# Nanobody substitutions against a fig jacalin-type lectin domain

The target is the jacalin-type lectin domain-containing protein from Ficus carica.

Target sequence: MYIAKVGPWGGSGGRAWDDKSHTGINTIYLSHGDCIGSFQVIYRNQGSQPIIGVKHQCGADGFKDETIGLGVGEVIVKVSGYFGSARQHTVVRSLTFTTNRRTYGPYGKQEGEHFDFPIQRGVIVGFFGATGDVLDSIGFHLSC

Starting nanobody, numbered sequentially: EVQLVESGGGLVQAGGSLRLSCVASGIDFSEAALAWYRQPPGNERDWVATIFRESTFYADSVKGRFTVSRDNAKNTLYLQMNSLEPEDTATYYCWDRDTKIWGQGTLVTVSS

Every structure here, and every gain, loss or tie in binding, is a computational estimate rather than a measurement.

## CDR2 and the target's N26 to Y29 strand

Trial 1 is F57W, which, put simply, is predicted to leave the binder sticking about as tightly as before. Binder F57 rests against target N26, I42 and P50. Tryptophan keeps those contacts and adds a hydrogen bond to N26, while binder T50 meets target Q49. The larger ring fits but brings no clear benefit, so the starting sequence remains the working design.

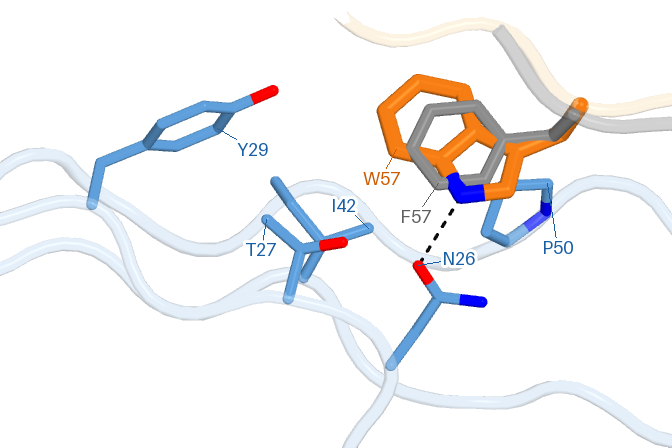
F57W near target N26, I42 and P50, with the old side chain gray, the new one orange and target residues blue. Only one of the repeated predictions is pictured each time, with dashes for its possible hydrogen bonds; some don't hold up in repeat predictions, and the text doesn't count them.

Under S55T, in trial 2, predicted affinity goes down. Serine and threonine both hydrogen-bond to target Y29, so the contacts don't explain the drop. The added methyl branch may sit awkwardly in the loop. S55 stays.

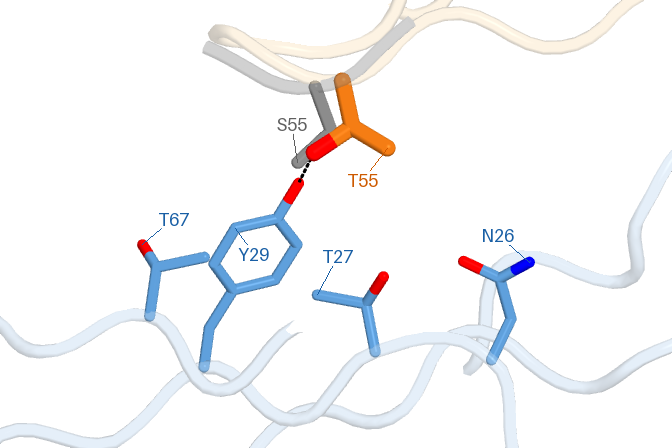
S55T beside target T27, Y29 and T67.

With F57Y, trial 3, binding is expected to increase. The ring still lies against target N26, I42 and P50, and the new hydroxyl hydrogen-bonds to T27. Binder T50 also reaches target P50. Tyrosine probably suits this spot because it covers the nonpolar patch while offering a polar tip to its edge. F57Y joins the working design.

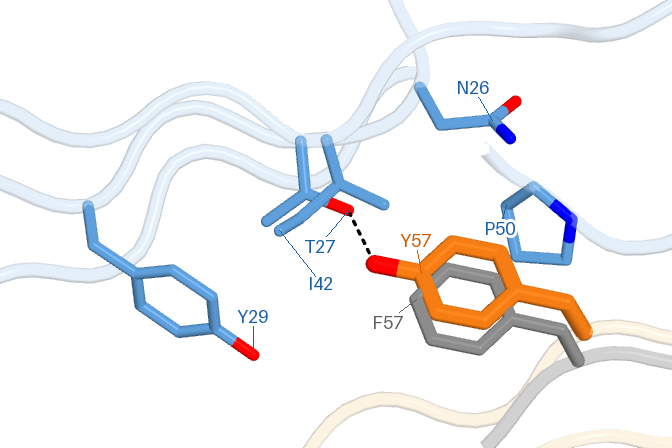
F57Y with target N26, T27, I42 and P50.

With S55K, trial 4, the binder is expected to bind far less tightly. Lysine leans on target T27 and gives up serine's hydrogen bond to Y29. Binder F52 loses its backbone bond to Y29, E54 switches from target T67 to Y29, and T50 leaves target P50. New bonds from binder W47 and T50 to target Q49 apparently cannot make up for the disturbance, and serine is kept.

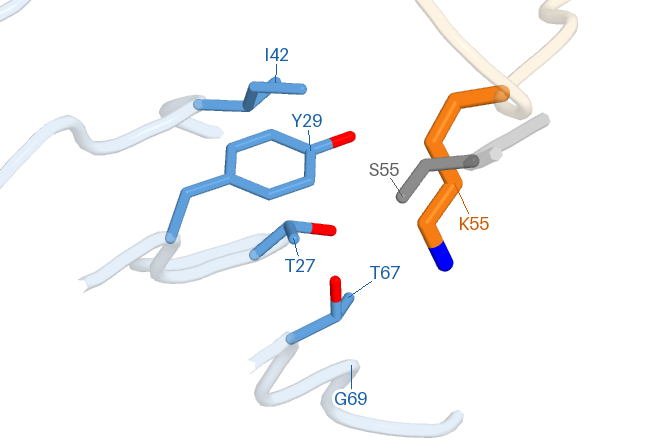
S55K near target T27, Y29 and T67.

## CDR2, CDR1 and the surface around target I42

Trial 5 tries T50W, which is predicted to make the binder stick far less tightly. Binder T50 sits against target P50, but the tryptophan variant yields no reliable model of the complex. So large a ring may simply not fit, and it is dropped.

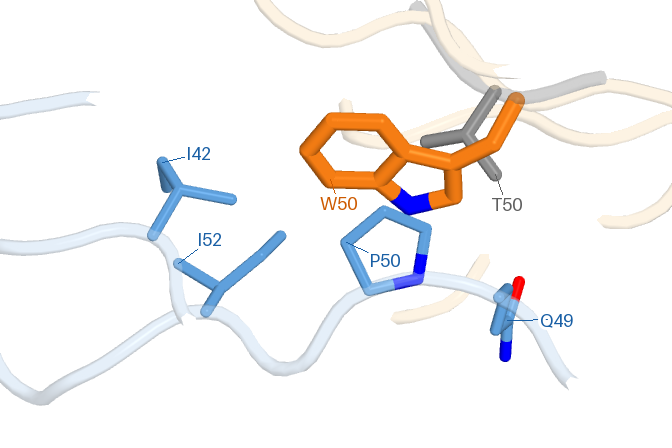
T50W by target Q49, P50 and I52.

Under F52L, trial 6, computed affinity falls steeply. Binder F52 spans target Y29, Q40, I42 and I52, and its backbone hydrogen-bonds to Y29. Leucine holds on to Y29 but loses the rest, and binder T50 slips off target P50. Hydrophobicity alone seems insufficient without the breadth of the flat ring, so F52 stays.

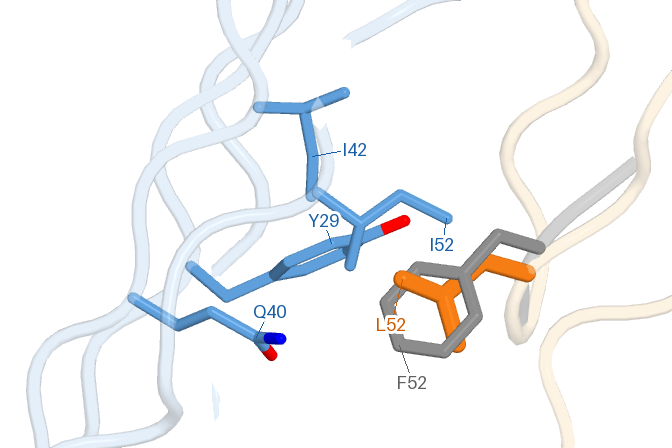
F52L among target Y29, Q40, I42 and I52.

Trial 7 combines A35M in CDR1 with E54M in CDR2, and binding is expected to decrease. Binder A35 only grazes target Q49, and M35 grazes I52 instead. M54 loses glutamate's hydrogen bond and close contact with target T67, although the backbone at 54 and 55 now bonds to Y29. Binder Y37 also loses its bond to Q49. The lost polar contacts are a plausible cause, but neither substitution can be blamed separately, and neither is kept.

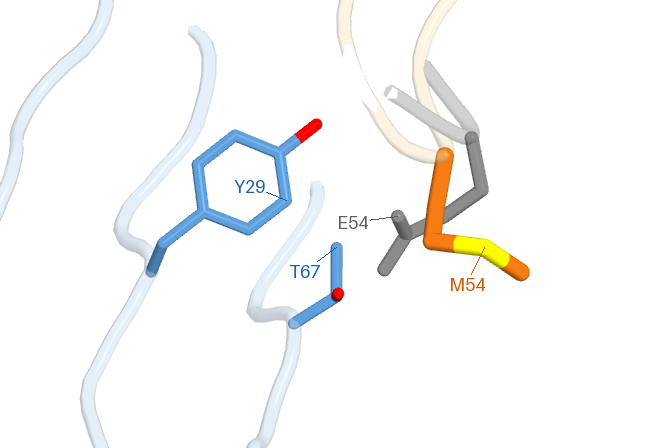
E54M beside target Y29 and T67.

With Y57N, trial 8, the binder is expected to bind much less tightly. Tyrosine covers target N26, I42 and P50 and bonds to T27, whereas the asparagine variant cannot be placed on the target with confidence. Since all three aromatics are accommodated here, the ring is probably what a short amide fails to replace. Y57 remains.

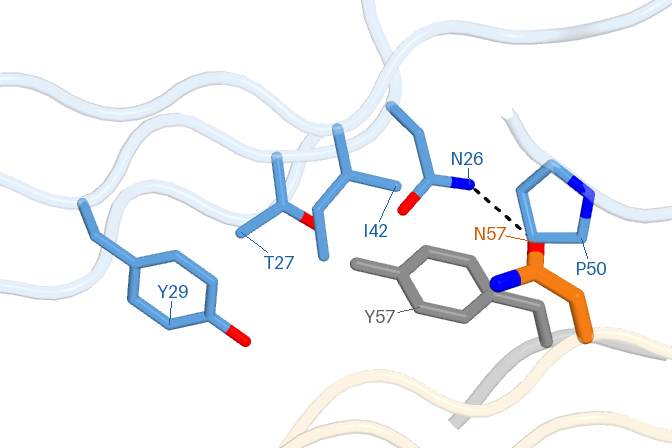
Y57N near target N26, T27, I42 and P50.

Trial 9 is S55V, and in short it is predicted to loosen the binder's grip greatly. Valine cannot make serine's hydrogen bond to target Y29 and only brushes T27, Y29 and T67. It has threonine's branched shape without the hydroxyl, which may be why it fares worse still. It is discarded.

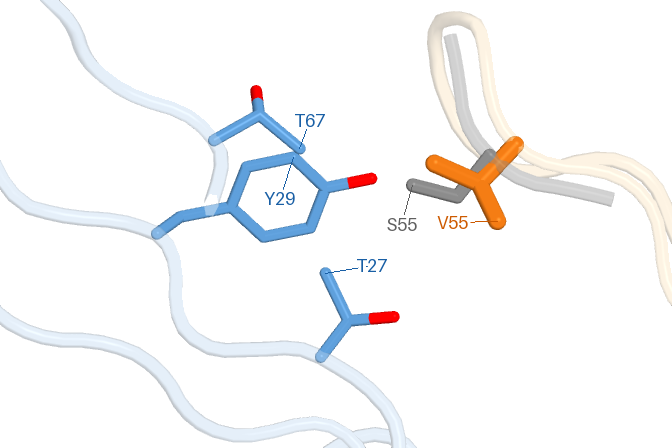
S55V with target T27, Y29 and T67.

Under R53F, trial 10, modelled affinity goes down. Binder R53 lies along target Y29 and hydrogen-bonds to Q40, but also sits near the positive charge of target K55. Phenylalanine removes that like-charge pairing and keeps the Y29 contact, yet loses the bond to Q40. Arginine's polar contribution seems to outweigh any repulsion, so it stays.

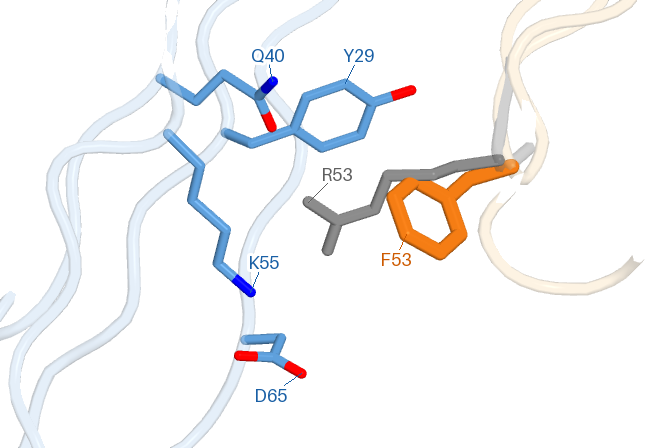
R53F near target Y29, Q40 and K55.

Once A35Q and F52M are made together in trial 11, binding is expected to decrease sharply. No dependable bound structure emerges to compare with A35's light touch on target Q49 or F52's broad contact with Y29, Q40, I42 and I52. Losing the ring would fit the F52L result, but Q35 may contribute too. The working design is unchanged.

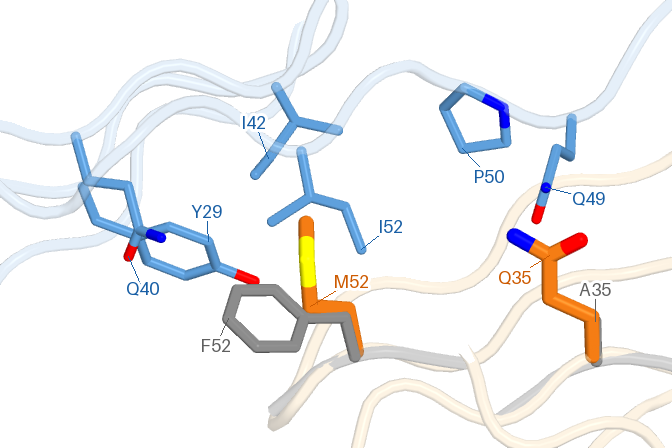
The F52M, A35Q variant laid onto the earlier design's pose, with target Y29, Q40, I42, Q49 and I52.

## CDR3, CDR2 and the target's Q49 loop

With R97D in CDR3, trial 12, the binder is expected to bind more tightly. In the working design, R97 rests against target I52. Aspartate gives that up and hydrogen-bonds to target Q49, as binder T50 now does too. A short carboxylate is a good acceptor for a glutamine amide, which probably accounts for the gain. R97D is carried forward.

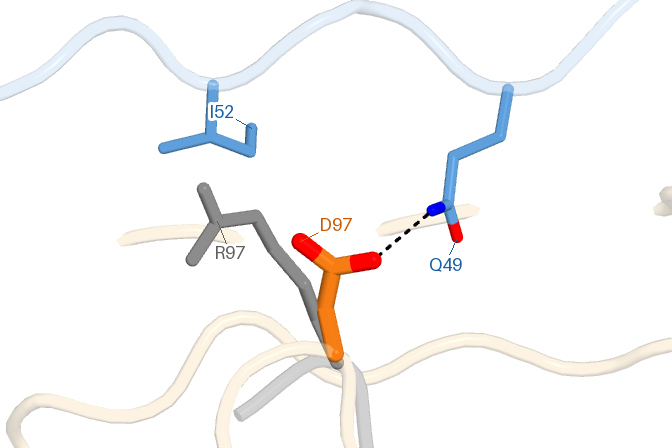
R97D with target Q49 and I52.

Trial 13 pairs T50L with E54D, which together are predicted to make the binder stick more tightly. Leucine trades threonine's hydrogen bond to target Q49 for snug contact with Q49, P50 and I52. D54 touches and hydrogen-bonds to target T67 just as E54 does. Better nonpolar filling at 50, short of tryptophan's bulk, is a tempting explanation, but neither substitution is tested alone. Both enter the working design.

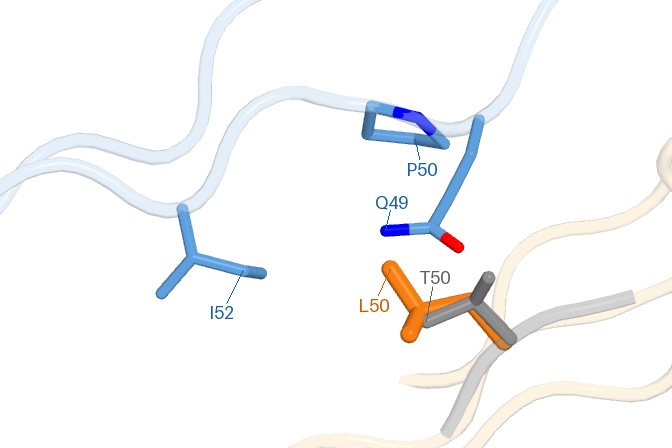
T50L against target Q49, P50 and I52.

## The interface around target Y29 and I52

Under F52W, trial 14, predicted affinity drops heavily. Tryptophan keeps the backbone bond to target Y29 and still meets Y29, I42 and I52, but it loses Q40, and binder A33 loses contact with target I52. Alongside the leucine result, this suggests a site that needs phenylalanine's particular size and shape. F52 is retained.

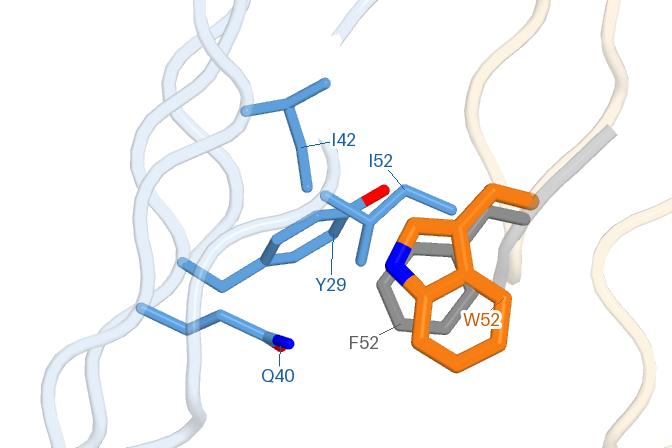
F52W among target Y29, Q40, I42 and I52.

Trial 15 restores two starting residues through Y57F and D97R, and binding is expected to decrease relative to the working design. F57 keeps the ring contacts but cannot bond to target T27, while R97 returns to target I52 and gives up the bond to Q49. Binder A33 also loses target I52, and Y37 no longer presses against Q49. This agrees with trials 3 and 12, although it doesn't apportion the loss. Y57 and D97 stay.

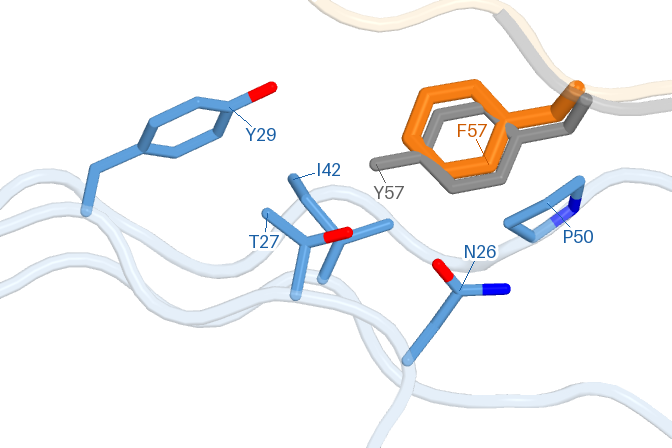
Y57F near target N26, T27, I42 and P50.

With S55Q, trial 16, the binder is expected to bind about as tightly as before. Glutamine drops serine's bond to target Y29 and settles against T67. Binder D54 picks up a bond to Y29, while R53 loses its bond to target Q40. Serine's own bond is evidently not indispensable, perhaps because a neutral, flexible side chain lets the loop compensate. With no clear gain, S55 is kept.

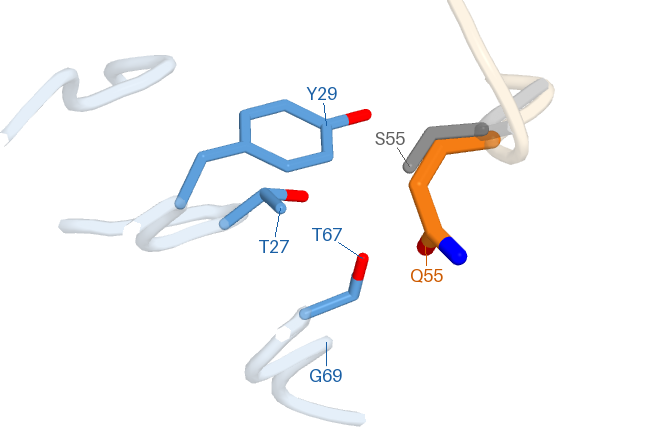
S55Q near target T27, Y29 and T67.

## The whole interface

The best design is the one from trial 13, carrying T50L, E54D, F57Y and R97D. It is predicted to bind far better than the start, with a confidently modelled interface.

Final sequence: EVQLVESGGGLVQAGGSLRLSCVASGIDFSEAALAWYRQPPGNERDWVALIFRDSTYYADSVKGRFTVSRDNAKNTLYLQMNSLEPEDTATYYCWDDDTKIWGQGTLVTVSS

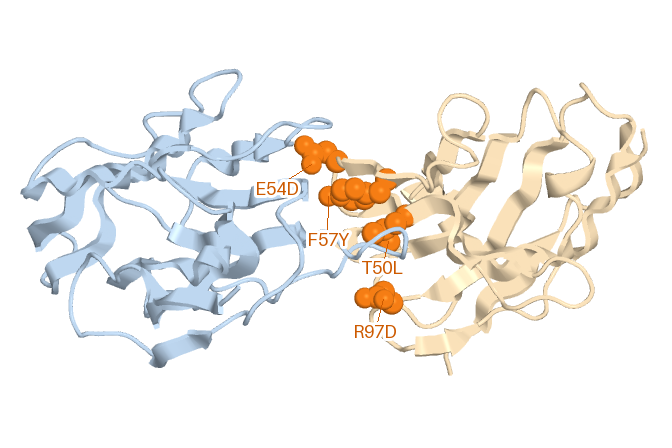
The final complex, with the target pale blue, the binder pale orange and side chains that differ from the start as orange spheres.

The predictions favor a binder whose CDR2 covers the target's Y29, I42, P50 and I52 surface with well-sized side chains. That means phenylalanine at 52 and an aromatic at 57, preferably tyrosine to reach target T27. Leucine at 50 and aspartate at 54, facing target T67, are favored as a pair. Around the edge, the models prefer arginine at 53 for target Q40 and serine at 55 for Y29, with glutamine tolerated. Target Q49 calls for hydrogen-bonding partners, supplied by binder D97 together with Y37 and W95, while framework W47 lies along the same loop. Those last three binder positions are never varied.

The predictions argue against tryptophan at 50, leucine or tryptophan at 52, phenylalanine at 53, lysine or a β-branched residue at 55, and asparagine at 57. Larger residues at 35 appear only in unfavorable pairs, so their own effect remains open.